# Tuning a minibinder against a PemK-like toxin

The target is a PemK-like addiction module toxin from Lactobacillaceae: MRTNDLVSLYVSFVETNGGKSRPVLIRRVSEQKVEAFKITSQYEKKSAYIKQQYYPIQDWQSAGLKKPSWVDLGNIYRFPKAGLNFKEIGHLSKLDQNKISDFTLDLKSKRRGKGQKIIQQRSSKRKHKEFKNS

The starting minibinder has 70 residues: SNNLTPQEMSEFLYDLWLDMMGFLNREARSTIKEYGLGEDGERQVRAFFKKVRESFVAATLKKFLSLLDD

Computed backbone of the complex, before any changes:
Amino acid sequence: MRTNDLVSLYVSFVETNGGKSRPVLIRRVSEQKVEAFKITSQYEKKSAYIKQQYYPIQDWQSAGLKKPSWVDLGNIYRFPKAGLNFKEIGHLSKLDQNKISDFTLDLKSKRRGKGQKIIQQRSSKRKHKEFKNS
Amino acid sequence: SNNLTPQEMSEFLYDLWLDMMGFLNREARSTIKEYGLGEDGERQVRAFFKKVRESFVAATLKKFLSLLDD
């Protein structure tokens, strides 16, 4: 399991004899920690602001996904490596790796400027949801 | 709002997980030393703390995965 792998995080619930599985894109793996982005097919129902951080995977079939999917590049999640089960789905295409790099730079540029304006607006009325990629 | 974002919750749960693992490992070692346990006693204590660790992981795994919900 390495950077740009797509994996399914899986847990079995003993009490219900069921389980839960969620796909993620691996950003970094260390000895005890996995850092990853969420993968989802639920794009259309998101707000316009949240859609700005969702990257549409181009080669989703070759990456091992069964339907058109997006990566939420606005949030990075940290998981303990021990105690979770990771099942390989596939690997991100070179095209998508390059496009994600460009998308991330563009998103950081947009959020830096808009974050400053939204922070000023928040001091008057609203909270701003802002997240920086590492 | 004072609610944690999904990313902040992930960081909190990860840090809590590390703290708990460290605590359980220290308590296992301390118990073995305090009572001067032999091989069988050490195995018994480590088995108990292994079970406690597994229960904690099971209790938090649902929450870890729920951070990925849509």

The binder's two helices lie against a target strand carrying Tyr77, Arg78, Phe79 and Pro80. Helix 2 also covers target Leu9, Val11 and Leu84, while the acidic tail meets target Lys20, Arg22 and Lys38.

All structures here, and all verdicts on whether binding rises, falls or holds, are computed rather than measured. Residues belong to the binder unless marked as the target's.

## Step 1: L61F+L65Y+L68M

Problem: Does this change weaken predicted binding?

Solution: Yes, it is predicted to be weaker, so the start remains the running best. These helix 2 leucines cover hydrophobic target residues, including Val11 and Phe79. The variant has no reliable pose. Crowding is plausible, but no single replacement can be blamed.

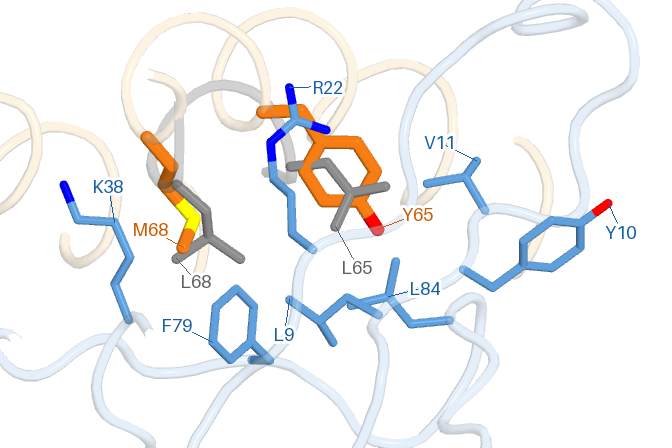
L65Y and L68M near target Val11 and Phe79, with old side chains gray, new ones orange and target residues blue. Throughout, dashed lines are the polar contacts of just the one model drawn; the text follows the consensus of the predictions, so the two can differ.

## Step 2: E11R+Y14I

Problem: What is the expected outcome?

Solution: Probably much diminished binding, and the pair is dropped. On helix 1, Glu11 forms a salt bridge with target Arg78, and Tyr14 lies against the same strand. Arginine may introduce repulsion and isoleucine lose coverage, though no dependable pose confirms either.

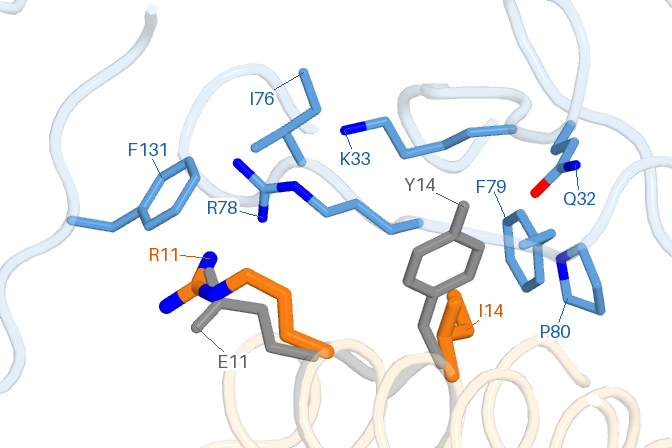
E11R+Y14I laid onto the earlier pose, near target Lys33 and Arg78.

## Step 3: S1D+F64Q

Problem: Which ranks higher, this variant or the running best?

Solution: The variant is predicted to bind more strongly and takes over. On helix 2, Gln64 keeps phenylalanine's contact with target Phe79 and adds a hydrogen bond to the target's Arg78 backbone. The pose shifts, pairing Asp15 and Asp19 with target arginines. Asp1 makes no lasting contact, so glutamine is the likelier contributor, although it is not tested alone.

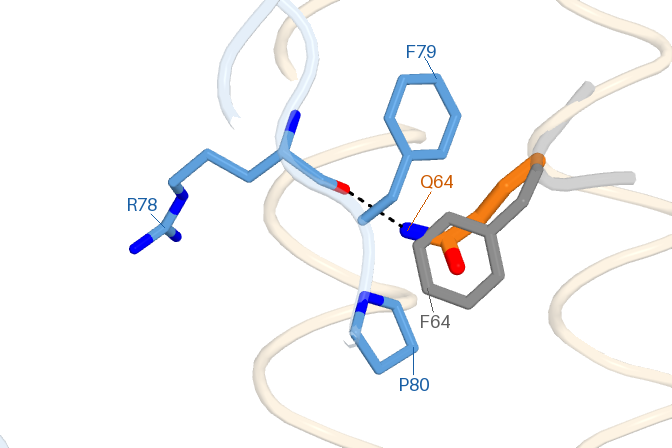
F64Q beside target Arg78 and Phe79, with the old binder laid onto the new pose.

## Step 4: D15W+L65Y

Problem: Is this an upgrade?

Solution: No, a large predicted downgrade. Tryptophan cannot keep Asp15's salt bridges to target Arg78, Arg122 and Arg126, and tyrosine may fit poorly where Leu65 meets target Leu9 and Tyr10. Without a trustworthy pose, both explanations are tentative.

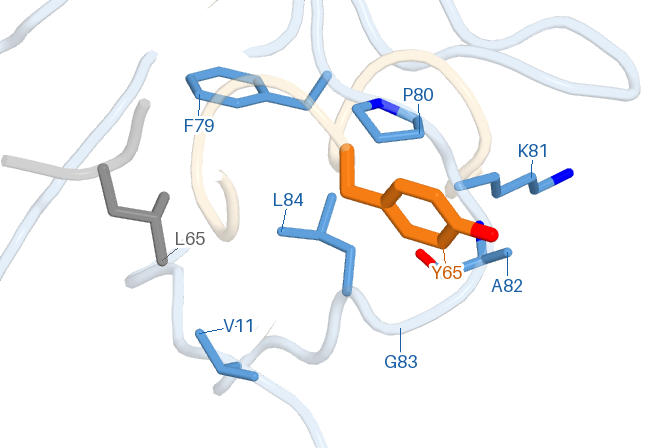
L65Y laid onto the earlier pose, near target Val11 and Phe79.

## Step 5: L18Y+V57T

Problem: Should this variant bind more tightly or more loosely?

Solution: Far more loosely, by prediction. Leu18 on helix 1 and Val57 on helix 2 only graze the target, and the variant cannot be placed confidently. The contacts do not explain the loss.

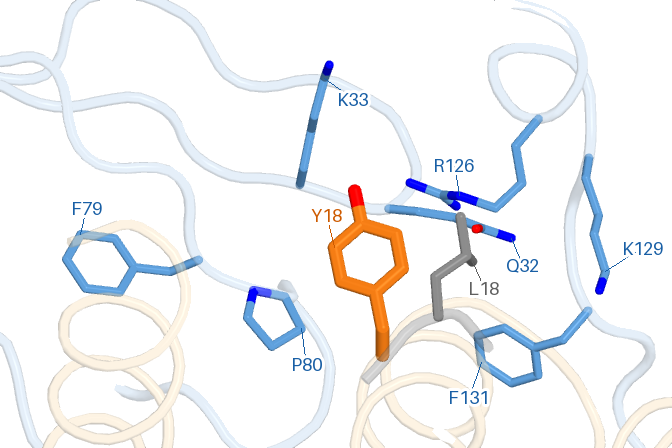
L18Y laid onto the earlier pose, near target Lys129 and Phe131.

## Step 6: D1S+V57T+T60I

Problem: Is affinity likely to rise or fall?

Solution: A large gain is predicted, making this the running best. On helix 2, Ile60 rests against target Pro80, where threonine had no steady contact. Thr57 stays peripheral, Ser1 stays free, and Leu68 gains contacts with target Arg22 and Lys38. Added hydrophobic packing may help, but the credit belongs to the set.

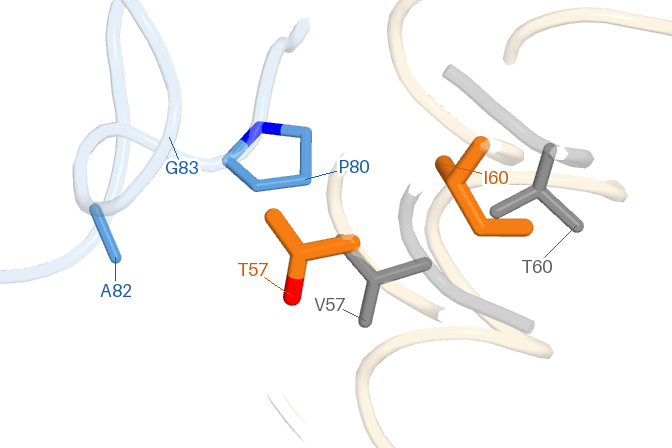
V57T and T60I near target Pro80 and Gly83.

## Step 7: E8Y+L61F+D70Y

Problem: Does this make a weaker binder?

Solution: Yes, it is modelled as weaker. Tyr8 loses glutamate's contact with target Arg122. In a shifted pose, Phe61 leaves target Pro80 for Leu9 and Tyr10. Tyr70 trades salt bridges to target Lys38 and Lys46 for packing and hydrogen bonds. The new contacts apparently fail to repay the losses.

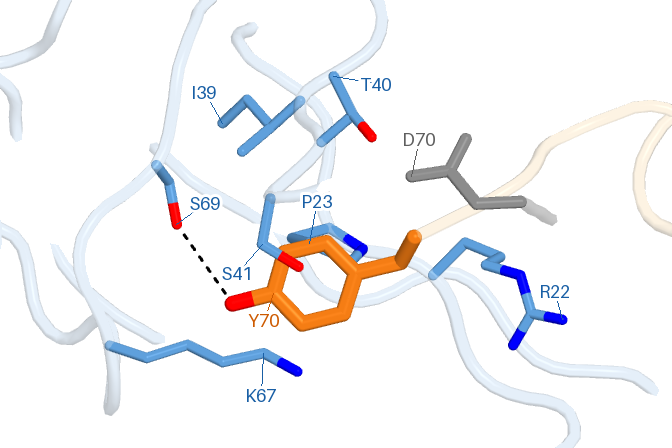
D70Y near target Thr40 and Ser41, with the old binder laid onto the new pose.

## Step 8: N2S+L61G

Problem: What should happen to binding?

Solution: It is expected to fall sharply. Position 2 has no stable contact either way. Leu61 fills a patch formed by target Val11, Phe79, Pro80, Gly83 and Leu84, which glycine hardly reaches. Lost packing, and perhaps a less stable helix, probably explain the drop.

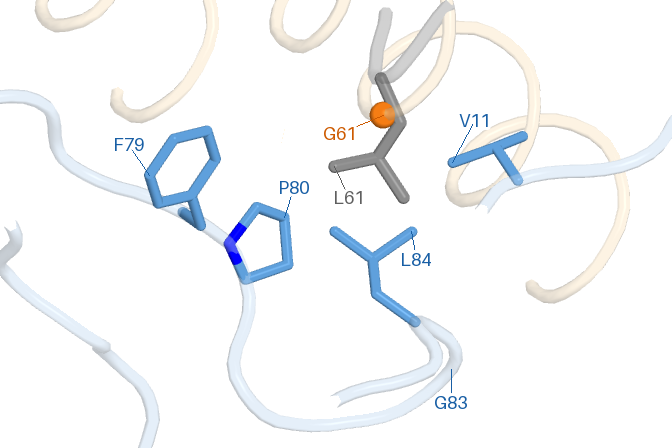
L61G against target Val11, Phe79 and Leu84.

## Step 9: Y14F+L68V

Problem: Which binds more strongly in the model, variant or running best?

Solution: Neither; they look equivalent, so the running best stays. Phe14 keeps tyrosine's partners, suggesting that the hydroxyl is dispensable. The shorter Val68 holds target Tyr77 but lets go of target Arg22 and Lys38.

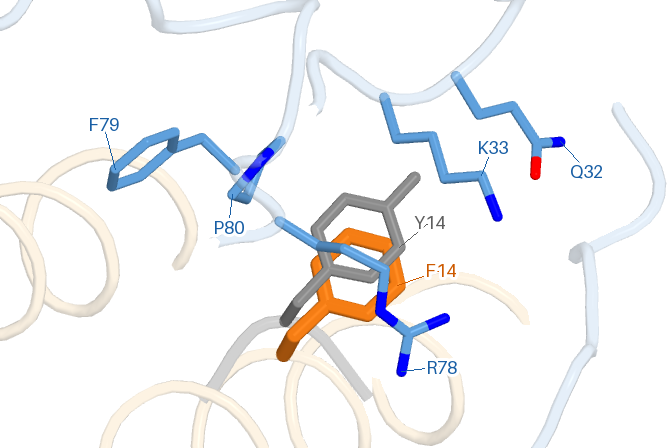
Y14F beside target Lys33, Arg78 and Pro80.

## Step 10: L4E+D69P

Problem: Is this pair an upgrade?

Solution: No, more of a predicted sidegrade, and it is not kept. Loop position 4 offers little contact before or after. Pro69 gives up salt bridges to target Lys20 and Arg22 and leans on target Lys38 as the pose shifts, so those bridges seem replaceable.

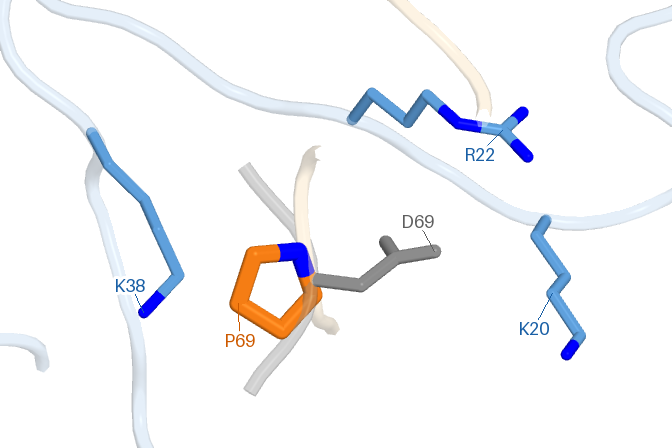
D69P among target Lys20, Arg22 and Lys38.

## Step 11: Q7V+Y14E

Problem: Would you expect tighter or looser binding?

Solution: Neither; computed binding is about the same, and nothing is carried forward. Val7 exchanges a hydrogen bond to the target's Ile76 backbone for contact with target Tyr77. Glu14 loses the ring's broad packing, but its salt bridge to target Lys33 in the shifted pose may compensate.

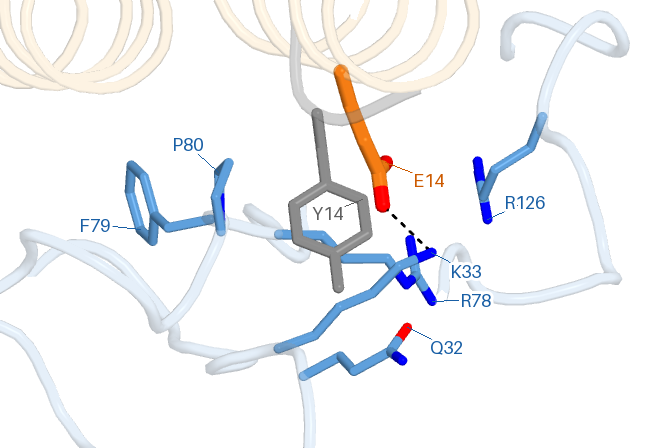
Y14E near target Lys33 and Arg78.

## Step 12: N2R+Y14E+K62R

Problem: Is this variant likely to gain or lose affinity?

Solution: It is predicted to lose affinity. Glu14 again pairs with target Lys33, Arg2 stays free, and Arg62 reaches target Val14, whereas lysine brushed target Val11. Since step 11 tolerates Y14E, the accompanying replacements probably matter, though the contacts do not show how.

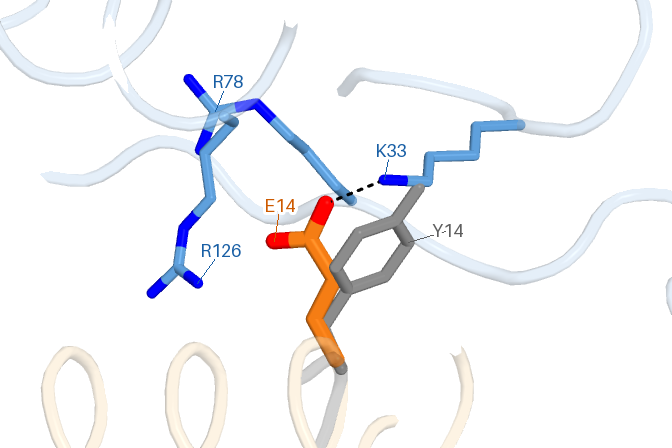
Y14E near target Lys33 and Arg78, with the old binder laid onto the new pose.

## Step 13: L18Y+D69Q

Problem: Does this change weaken the binder?

Solution: No, it is predicted to be stronger, and becomes the running best. Tyr18 lies along target Lys129, Glu130 and Phe131 and hydrogen-bonds to the backbone of the first two, which leucine's side chain cannot do. Gln69 surrenders aspartate's salt bridges. Tyr18 and Thr57 fare badly together in step 5, so their value apparently depends on the surrounding sequence.

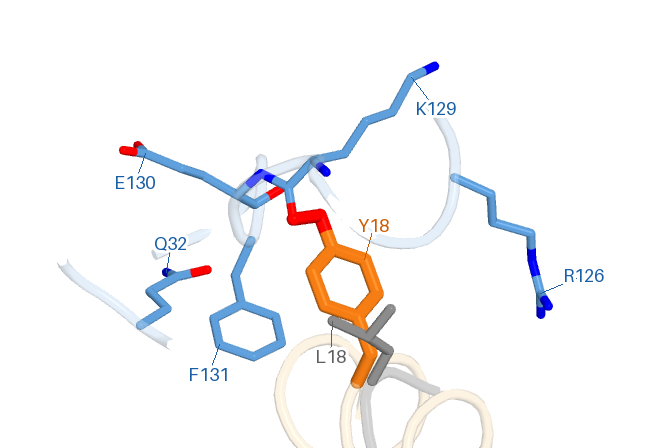
L18Y near target Lys129, Glu130 and Phe131, with the old binder laid onto the new pose.

## Step 14: P6I+R26K

Problem: What outcome is expected here?

Solution: Diminished binding is predicted. Near the start of helix 1, Ile6 meets target Asn75 and Tyr77, where proline made only glancing contact. Position 26 stays off the interface. These contacts leave the decline unexplained.

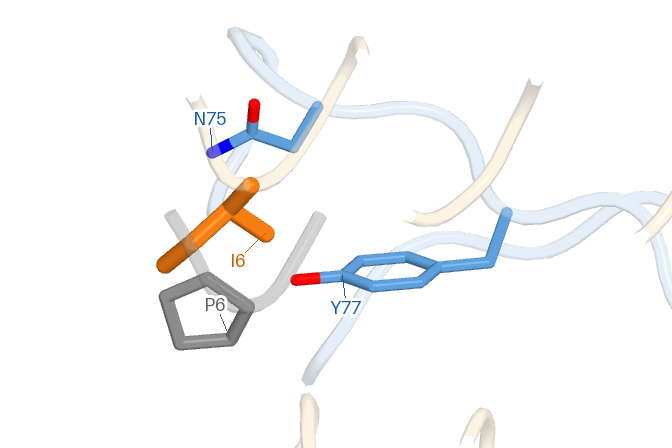
P6I beside target Asn75 and Tyr77.

## Step 15: L68W+D70W

Problem: How does this variant rank against the running best?

Solution: The running best is predicted to bind more strongly. Trp68 touches more residues than leucine but leaves target Tyr77. Trp70 swaps the salt bridge with target Lys38 for contact with target Lys20. Two bulky rings may suit this basic edge poorly.

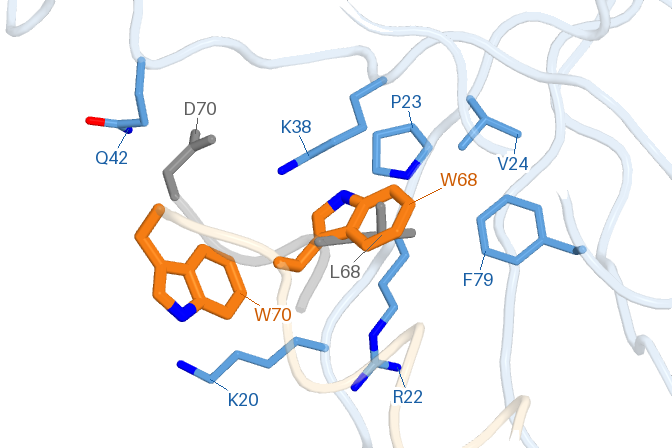
L68W+D70W near target Lys20, Arg22 and Lys38.

## Step 16: Y18V+Q64M

Problem: Do these replacements make an upgrade?

Solution: No, a predicted downgrade. Val18 retains only its contact with target Lys129, while Met64 sits against target Phe79 and Pro80. Both lose hydrogen bonds to the target backbone, a plausible shared cost.

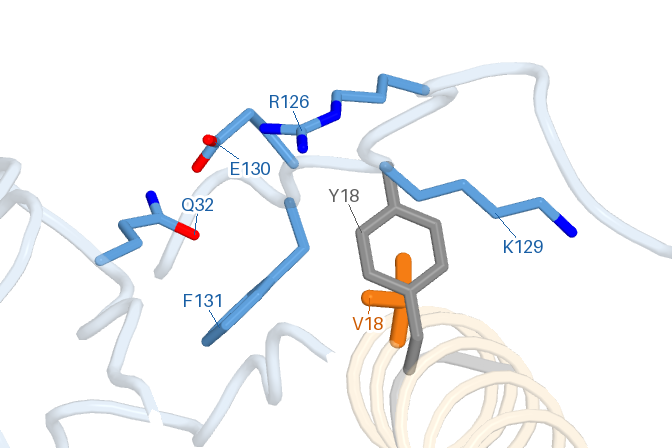
Y18V near target Lys129, Glu130 and Phe131.

## Step 17: W17Y+Q64H

Problem: Is modelled binding tighter or looser?

Solution: Much looser in the model. Tyr17 on helix 1 keeps target Pro80 but loses tryptophan's reach to target Phe131. His64 preserves glutamine's contacts, yet the pose shifts and Leu61 leaves target Phe79. Either replacement could be responsible.

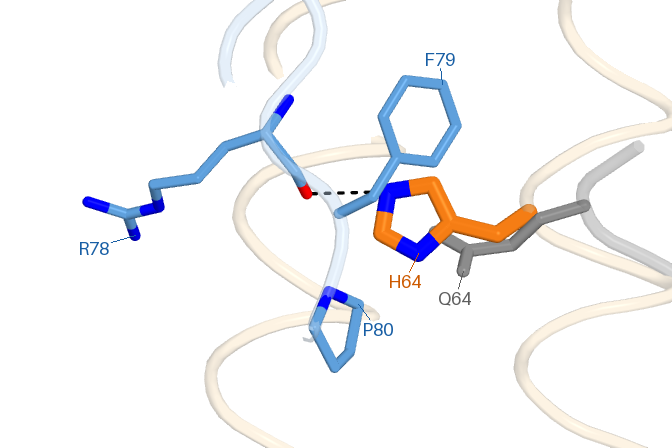
Q64H beside target Arg78 and Phe79.

## What this target wants

The overall best comes from step 13. It carries L18Y+V57T+T60I+F64Q+D69Q and is predicted to bind far better than the start: SNNLTPQEMSEFLYDLWYDMMGFLNREARSTIKEYGLGEDGERQVRAFFKKVRESFTAAILKKQLSLLQD

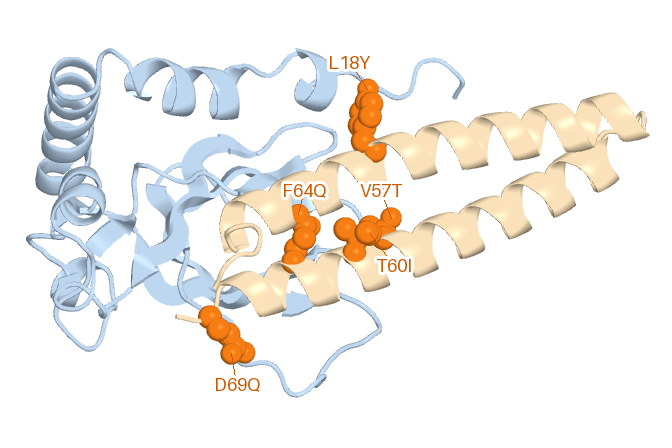
The final complex, with the target pale blue, the binder pale orange and side chains changed from the start as orange spheres.

The predictions favor hydrophobic cover over target Tyr77, Phe79 and Pro80, supplied by Leu61, Leu65, Leu68, Trp17 and a ring at position 14. They also favor side chains that hydrogen-bond to the target backbone, as Gln64 and Tyr18 do, and acids at positions 11 and 15 facing target arginines. Ile60 arrives with a large gain, although its contact does not persist.

Position 69 needs no charge, and in some combinations position 14 accepts phenylalanine or glutamate and position 68 accepts valine. The predictions disfavor variants with glycine at 61, aromatic rings at 61, 65, 68 or 70, or no acid at 11 or 15. Each of these preferences comes from combined replacements and may depend on context.